Substitutions in a helical minibinder against a GNAT family acetyltransferase

The target is a GNAT family N-acetyltransferase from Nitrobacteraceae, and the sequence used here may be a single domain of it.

Target sequence: MNEHFQALPIDHQDAIAAYPLVFMHDASITTQQWLRFVRRRSRGSSLQTGLIAIRDRRGVIHALFSYRVDSDLRVRKRLSISDLIVAHLPGSRIDDAVSSVVADVSAQHGCQIVTIERPFATPSARRTGCPTAEALLRRNRRVN

Starting binder, 69 residues: MVELIDKLFSDTGMSKEVYAVAKSMLLEAIKKKNFKAIRNIFTLFYLDHGGDPDVVDEKLEELIKRVKQ

Co-folded model of the target and the binder:
């Protein structure tokens, strides 16, 4: 069934709810490591950073990513995407949703460039590919 | 509650190790009545390990009803 996705920031109640997605990506990441990561990002949060979850109508989180907006000396704004994790569940259109959300965040902050940091943590994850990361890289080239 | 969880995941292909993790997380979310976590844990583990997409929402509602008792 086609899914309607919404993107919202993760708060610490959502941190536990998001952990299954993190575990599916890398089972070596413990709940404690993940909760610490979310807390640290909550303390350091500003308008320039965020942690976004993309969820369906059930409230199930299909994707998440971190972002940061940087300004250089030329006053160009860059949206840096990190920690991109995507569950490709049967029939899901999650890749389109991620691309749209990243574009919206970029536009909201007036960014001219989107970059993706560490799209894959290990060689095996890189070898299997992440279609979402590849689509974002292609979209970033066209926008730039 | 444990018996219901075992029944609901019975048609999946989770390894013992993965199931132990899923069950532990789900029981903790149930204890705290964290319904956002219950929905995420059940749906993601179920569908990622060979669960039937056509019955997942029915199974989730059965679980949530039992937790609300």
């Amino acid at each position: 069934m086609n899914e309607h996705f919404q993107a919202l920031p993760i708060d610490h109640q959502d941190a536990i709810a998001a952990y299954p997605l993190v575990f599916m990506h890398d089972a070596s990441i413990t709940t404690q490591q993940w909760l610490r990561f979310v807390r640290r990002r909550s303390r350091g949060s500003s308008l320039q950073t965020g942690l976004i979850a993309i969820r369906d109508r059930r409230g199930v989180i299909h994707a998440l990513f971190s972002y940061r907006v940087d300004s250089d000396l030329r006053v160009r704004k860059r949206l840096s995407i990190s920690d991109l994790i995507v569950a490709h569940l049967p029939g899901s259109r999650i890749d389109d949703a991620v691309s749209s959300v990243v574009a919206d965040v970029s536009a909201q902050h007036g960014c001219q460039i989107v970059t993706i940091e560490r799209p894959f943590a290990t060689p095996s994850a890189r070898r299997t590919g992440c279609p979402t990361a590849e689509a974002l890289l292609r979209r970033n080239r066209r926008v730039n | 509650m444990v018996e219901l969880i075992d029944k609901l995941f019975s048609d999946t292909g989770m390894s013992k190790e993965v199931y132990a993790v899923a069950k532990s997380m789900l029981l903790e979310a149930i204890k705290k009545k964290n319904f956002k976590a219950i929905r995420n844990i059940f749906t993601l583990f179920y569908l990622d390990h060979g669960g039937d997409p056509d019955v997942v929402d029915e199974k989730l509602e059965e679980l949530i009803k039992r937790v609300k008792q």

The target's site combines a helical stretch from Asp14 to Met24, a loop from Arg58 to Ile61, and a strand end and loop from Ala87 to Pro90. All structures and binding effects described here are computed, and none is measured.

The binder presents mainly its third helix, where Lys36 forms a salt bridge with target Asp14, Asn40 hydrogen bonds to the target backbone, and Leu44 rests among nonpolar side chains. The second helix adds Val21 and Met25, and the fourth adds Asp57. Substitutions always refer to the binder, and each design is built on the current lead, initially the starting sequence.

Benchmarked against the current lead, Asn40Val/Thr43Gln ranks far lower for predicted binding. In the lead, Asn40 hydrogen bonds to the backbone of target Gly59 and Ile61, while Thr43 lies against target Val60. The variant has no reliable modelled placement. Valine cannot make side-chain hydrogen bonds, a plausible cause, although Gln43 may share the blame.

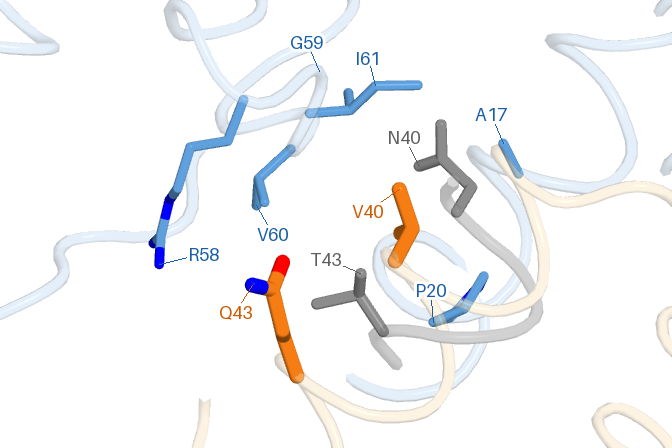
Asn40Val/Thr43Gln near target Ala17 and Arg58 to Ile61, with old side chains in gray, new ones in orange and target residues in blue. Dashes in these pictures mark polar contacts in a single prediction; some don't hold up in repeat predictions, and the text doesn't count them.

According to the prediction, Leu47Tyr/Asp57Asn makes the binder worse at holding the target. Tyr47 keeps the leucine's contact with target Leu89, reaches target Pro90 and hydrogen bonds to target Arg58. Asn57, however, reduces the salt bridge with that arginine to a neutral hydrogen bond. The lost charge pairing may outweigh what the tyrosine adds.

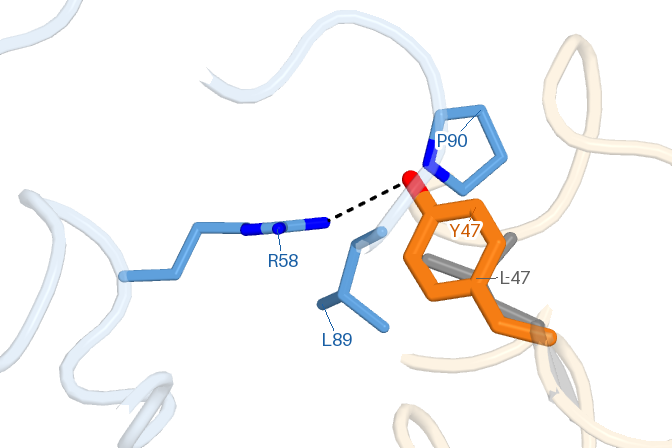
Leu47Tyr with target Arg58, Leu89 and Pro90.

Lys36Arg/Ala37Phe/Thr43Gln/Leu47Trp leaves the modelled hold on the target much looser. Arg36 preserves the salt bridge with target Asp14, and Phe37 meets target Ile16 and Pro20 where alanine only grazed the surface. Gln43 and Trp47 keep their old partners and extend to target Arg58, with Trp47 also touching target His62. Yet binder Asn40 loses contact with target Val60, so the added bulk may disturb how the helix sits.

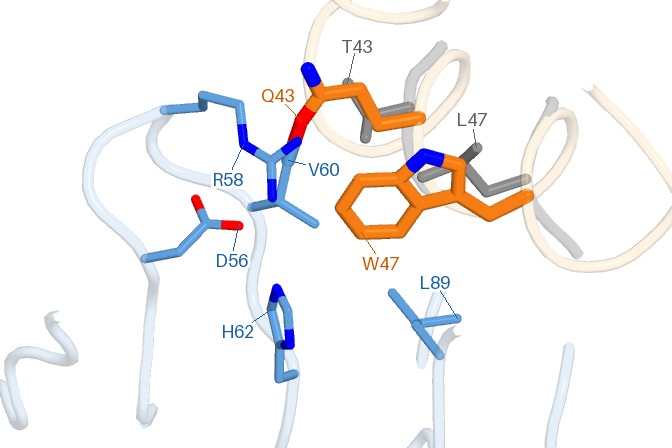
Leu47Trp/Thr43Gln with target Arg58, Val60, His62 and Leu89.

If Asn40Ser/Pro53Lys is applied, binding is expected to go down sharply. Ser40 still hydrogen bonds to the backbone of target Ile61, but gives up the bond to target Gly59 and the packing against target Ala17 and Val60. Lys53 finds no lasting partner, whereas proline lay against target Pro90. Either loss could matter.

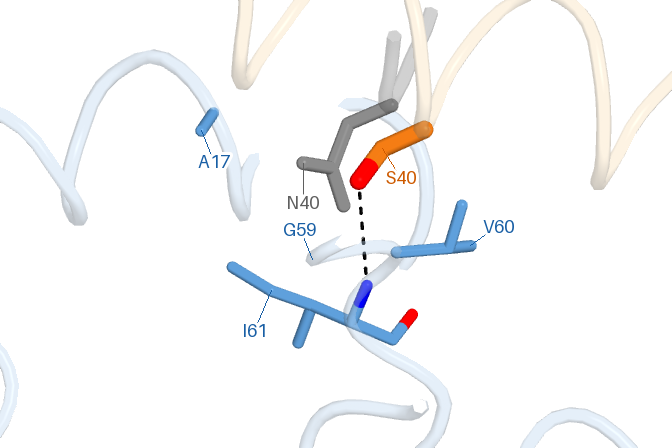
Asn40Ser with target Ala17, Gly59, Val60 and Ile61.

Set beside the current lead, Asn40Ser/Val56Ile ranks far lower for computed binding. Here Ser40 bonds to the backbone of target Ala17 and Ile61, again without reaching target Gly59 or Val60. Ile56 only brushes target Arg58, as valine did. Serine is common to this design and the previous one, which suggests that it is too short for this spot even though it can hydrogen bond.

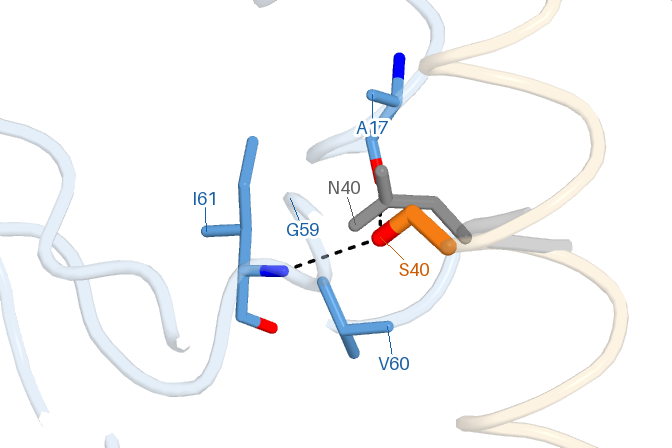
Asn40Ser beside target Ala17 and the Gly59 to Ile61 segment.

The prediction is that Met25Tyr/Pro53Ile makes the binder much worse at holding the target. Tyr25 retains the methionine's contact with target Tyr19, adds target Pro20 and Thr31, and hydrogen bonds to the backbone of target Ile16. Ile53 loses target Pro90. Replacing proline may also relax a usefully stiff binder loop, but the cost cannot be separated from that of the new ring.

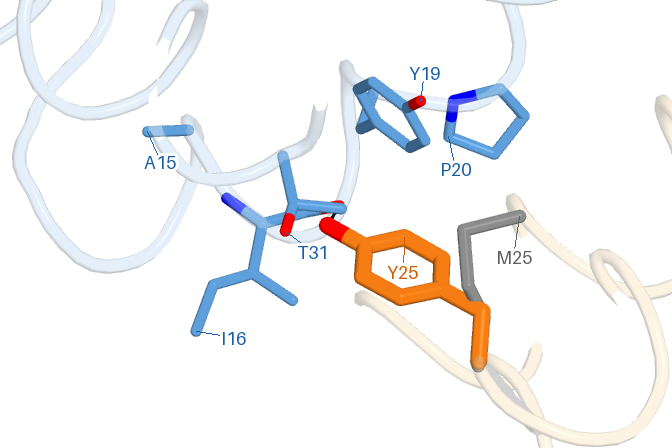
Met25Tyr with target Ile16, Tyr19, Pro20 and Thr31.

Ala37Gln/Asn40Gln leaves the predicted hold looser than that of the current lead. Both glutamines reach target Pro20, and Gln40 keeps the backbone bond to target Ile61 while dropping the one to target Gly59. Meanwhile binder Leu44 loses target Pro20, and binder Phe45 moves from target Phe23 to Met24. The longer side chains appear to rearrange the packing without a net benefit.

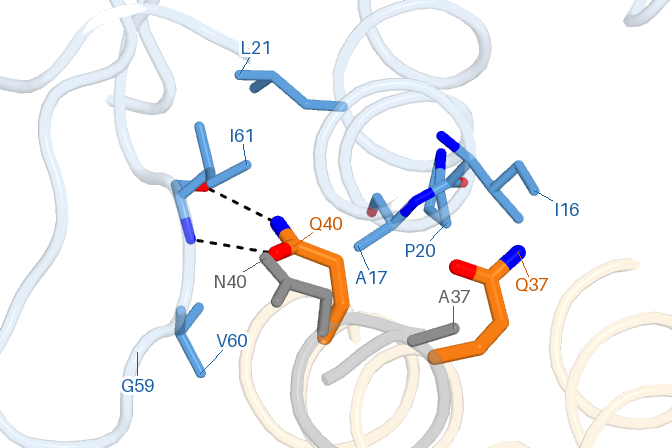
Asn40Gln/Ala37Gln with target Ala17, Pro20 and Gly59 to Ile61.

With Asn40Arg/Phe45Leu applied, predicted binding falls steeply. No dependable arrangement of the complex emerges. Arginine puts a long, charged group where a compact amide met the target backbone, and leucine removes the ring that lay against target Phe23. Poor fit at either position is a reasonable inference.

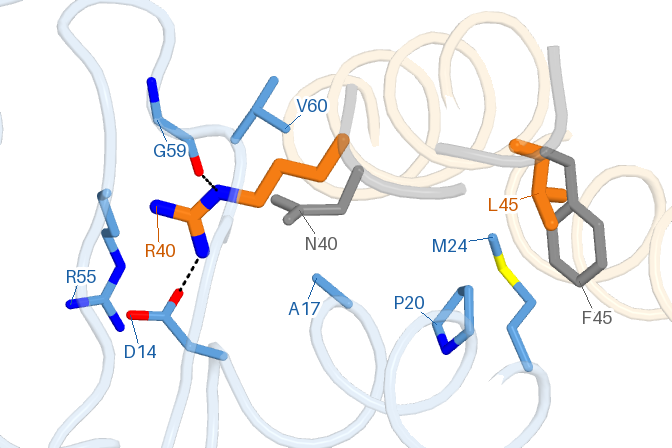
Asn40Arg/Phe45Leu with target Ala17, Pro20, Met24, Gly59 and Val60.

Benchmarked against the current lead, Ala37Thr/Lys65Arg ranks higher for predicted binding. Like alanine, Thr37 only skims target Ile16 and Ala17, and position 65 has no lasting target contact before or after. Elsewhere, binder Met25 gains target Pro20 and binder Phe45 gains target Met24, but both contacts also appear in weaker designs, so they do not explain the improvement. Both substitutions are carried forward in the new lead.

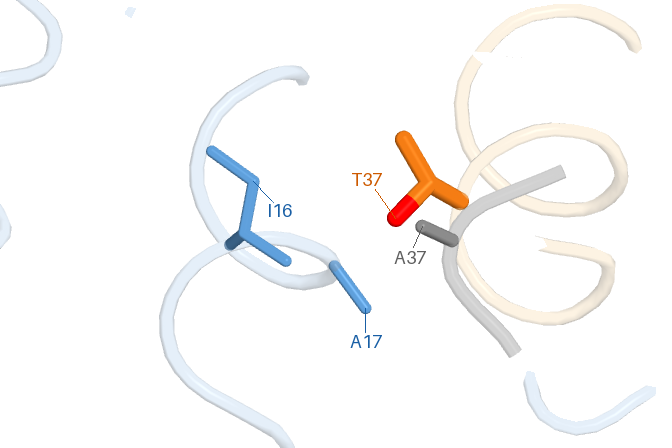
Ala37Thr with target Ile16 and Ala17.

According to the prediction, Asn40Leu/Leu47Ser/Val56Tyr/Asp57Gln makes the binder far worse at holding the target. Its position on the target becomes uncertain. Leucine is about the size of asparagine but cannot bond to the target backbone. Ser47 also shrinks the side chain that covered target Leu89, Gln57 removes the charge facing target Arg58, and Tyr56 adds bulk nearby, so no single cause stands out.

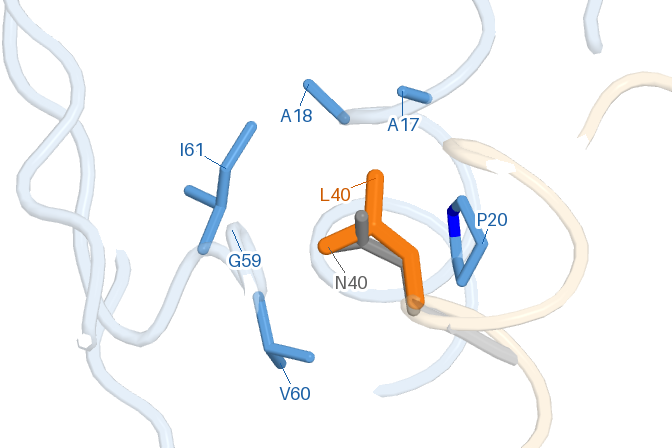
Asn40Leu, laid onto the earlier design's pose, with target Ala17, Pro20 and Gly59 to Ile61.

Lys36Tyr/Asn40Phe/Ile41Met/Asp48Leu leaves the computed hold much looser. Again there is no trustworthy placement. Tyr36 cannot form the salt bridge with target Asp14, and Phe40 has no polar group for the target backbone. The side chains facing target Pro20 and Met24, at binder positions 41 and 48, change too. Greater hydrophobicity seems a poor replacement for specific polar pairings.

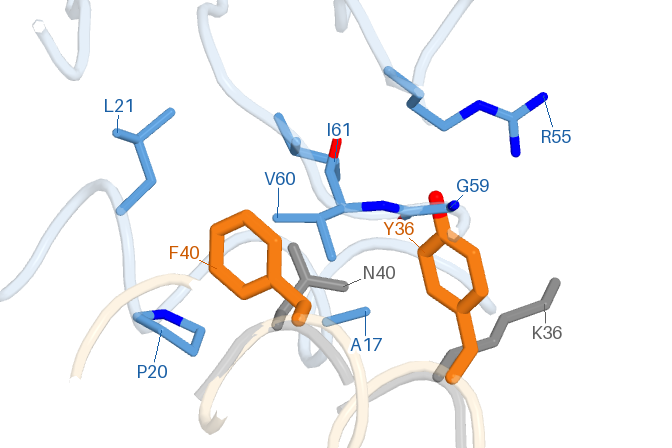
Asn40Phe/Lys36Tyr, laid onto the earlier design's pose, with target Ala17, Pro20, Leu21 and Gly59 to Ile61.

If Phe45Asp/Asp48Thr/Val56Thr/Asp57Lys is applied, binding is expected to drop heavily. The complex cannot be modelled with confidence. On the lead's geometry, Asp45 would put a charge against the nonpolar target Phe23 and Met24, and Lys57 would face the like charge of target Arg58. Both are likely liabilities, while the effect of the threonines is unknown.

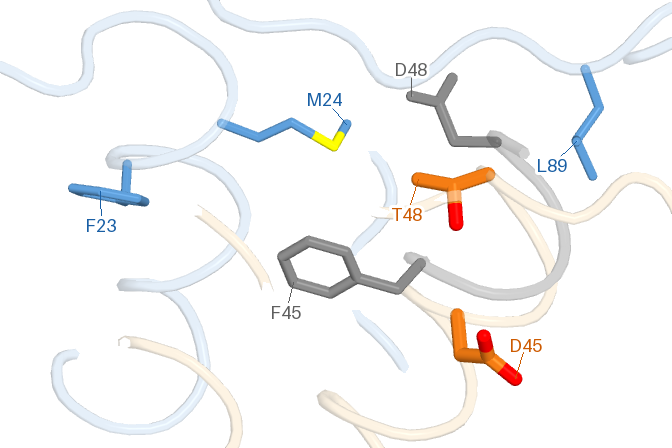
Asp48Thr/Phe45Asp with target Phe23, Met24 and Leu89.

Compared with the current lead, Met25Phe/Asn40Gln ranks far lower for modelled binding. Phe25 adds target Phe23 to the methionine's contacts with target Tyr19 and Pro20. Gln40 again keeps the backbone bond to target Ile61 but not to Gly59. Binder Leu44 loses target Pro20 and Met24, and binder Phe45 loses target Phe23, so the larger residues may be displacing central packing.

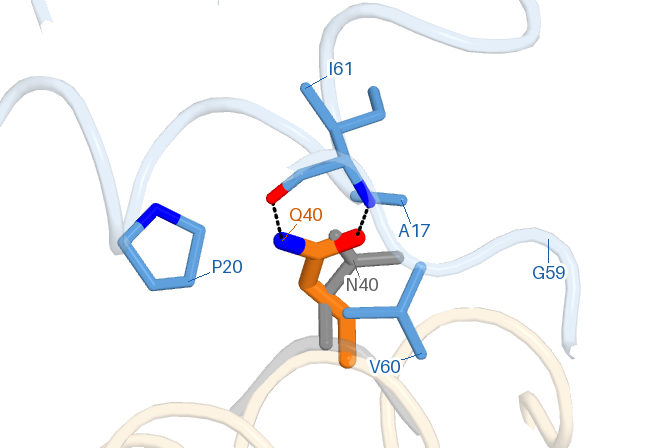
Asn40Gln with target Ala17, Pro20 and Gly59 to Ile61.

The prediction has Arg39Glu/Leu44Ala making the binder much worse at holding the target. No convincing bound structure results. In the lead, Arg39 only grazes target Arg58 and Val60, whereas Leu44 fills the space among target Pro20, Leu21, Met24 and Val60. Alanine would leave much of that space empty and is the likelier cause, though the charge reversal is not tested alone.

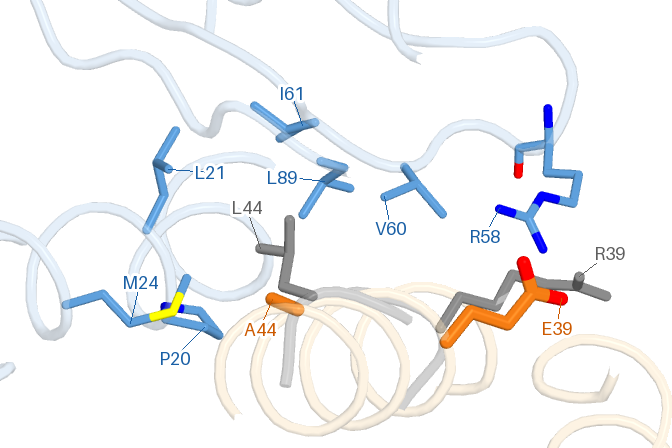
Leu44Ala/Arg39Glu with target Pro20, Leu21, Met24, Arg58, Val60 and Leu89.

Met25Phe/Val56Ala leaves the expected hold on the target looser. Phe25 stays on target Tyr19 and trades target Pro20 for Phe23. Ala56 gives up the valine's slight touch on target Arg58, and binder Thr43 loses that arginine too. Together with the earlier tyrosine and phenylalanine designs, this hints that flexible methionine suits position 25 better than a rigid ring.

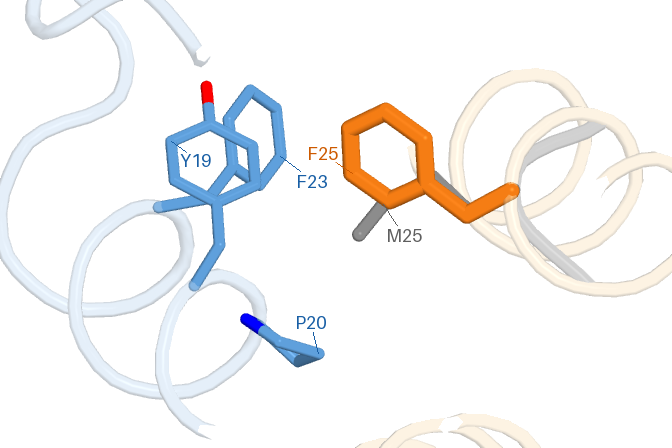
Met25Phe with target Tyr19, Pro20 and Phe23.

Applying Phe45Met/Asp57Tyr sends predicted binding sharply down. Met45 touches target Phe23 and Met24, as phenylalanine did, but without a broad, flat face. Tyr57 lies against target Arg58 and forfeits the salt bridge. The partners are the same, so the loss probably reflects the quality of these interactions.

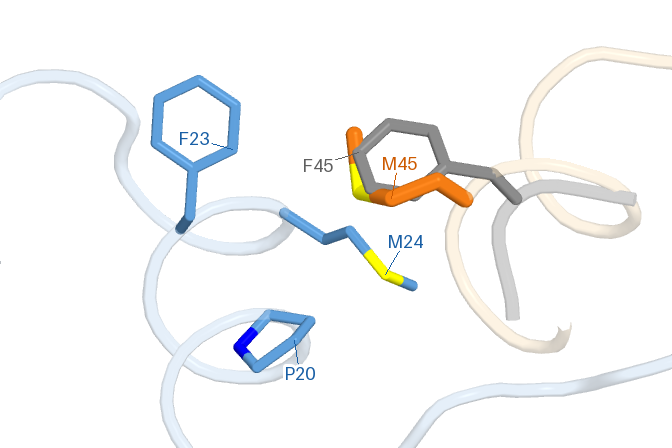
Phe45Met with target Pro20, Phe23 and Met24.

Benchmarked against the current lead, Asp48Glu/Asp57Tyr ranks lower for predicted binding. The longer Glu48 keeps target Met24 and extends to target Leu89, while Tyr57 again replaces the salt bridge to target Arg58 with simple packing. That shared loss may account for part of both results. The milder decline here could reflect the retained Phe45 or some help from Glu48.

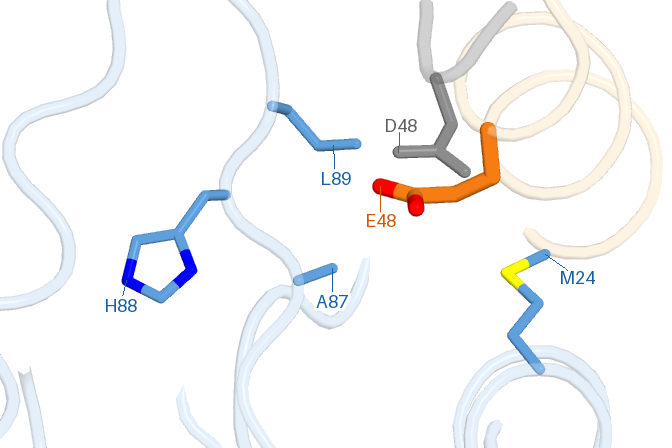
Asp48Glu with target Met24 and Ala87 to Leu89.

According to the prediction, Lys31Glu/Asn40Gln/Phe45Tyr/Asp48Lys makes the binder better at holding the target. Gln40 loses the bond to target Gly59 but keeps the one to the backbone of target Ile61, and packs against target Ala17, Pro20, Val60 and Ile61. Tyr45 holds target Met24 and lets go of Phe23, which binder Met25 takes up as it leaves target Tyr19 and Pro20. Lys48 shifts from target Met24 to Leu89, perhaps because its long hydrocarbon stem suits leucine. Position 31 has no lasting target contact either way. Gln40 made similar contacts in designs that fared worse, so the gain belongs to the combination, and all four substitutions are kept.

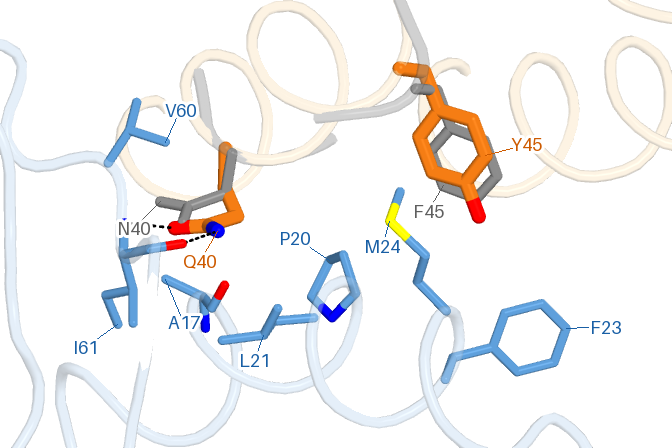
Asn40Gln/Phe45Tyr with target Ala17, Pro20, Phe23, Met24, Val60 and Ile61.

The best design overall carries Lys31Glu/Ala37Thr/Asn40Gln/Phe45Tyr/Asp48Lys/Lys65Arg. Its predicted binding is far better than that of the starting binder, and its interface is modelled with confidence.

Final sequence: MVELIDKLFSDTGMSKEVYAVAKSMLLEAIEKKNFKTIRQIFTLYYLKHGGDPDVVDEKLEELIRRVKQ

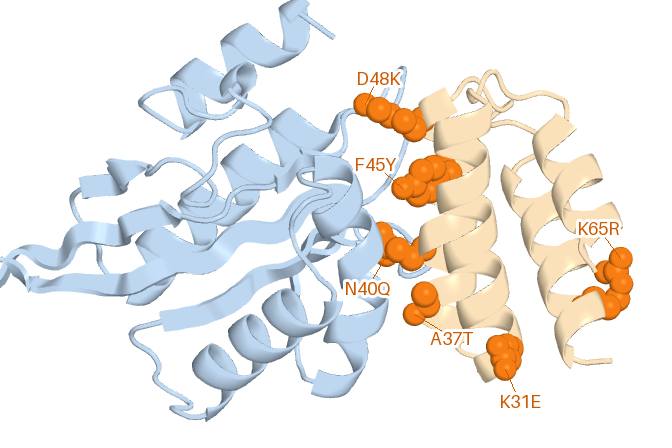
The whole final complex, with the target in pale blue, the binder in pale orange and side chains that differ from the start as orange spheres.

The predictions favor a binder whose third helix combines a nonpolar center with well-placed polar groups, although every lesson rests on substitutions made in combination. Binder position 40 does best with an amide that reaches the backbone of target Ile61, either asparagine or, with suitable accompanying changes, glutamine. Leu44 fills the patch around target Leu21, Met24 and Val60, and position 45 favors phenylalanine or tyrosine beside target Met24. Around them, the best design keeps Ile41 on target Pro20, Thr43 on target Val60, Leu47 and Lys48 on target Leu89, and Val21 and Met25 on target Phe23. At the edges, the preferred charges are Lys36 opposite target Asp14 and Asp57 opposite target Arg58.

The same predictions argue against serine, arginine or nonpolar residues at binder position 40, shrinking Leu44, removing the ring at 45, and neutralizing or reversing Asp57. Designs with rings at 25, 37 or 47, glutamine at 43, or a replacement for Pro53 also fare worse. Several of these touch more of the target than the lead does, so preserving the backbone bond, central packing and charge pairs looks more useful than simply adding contacts.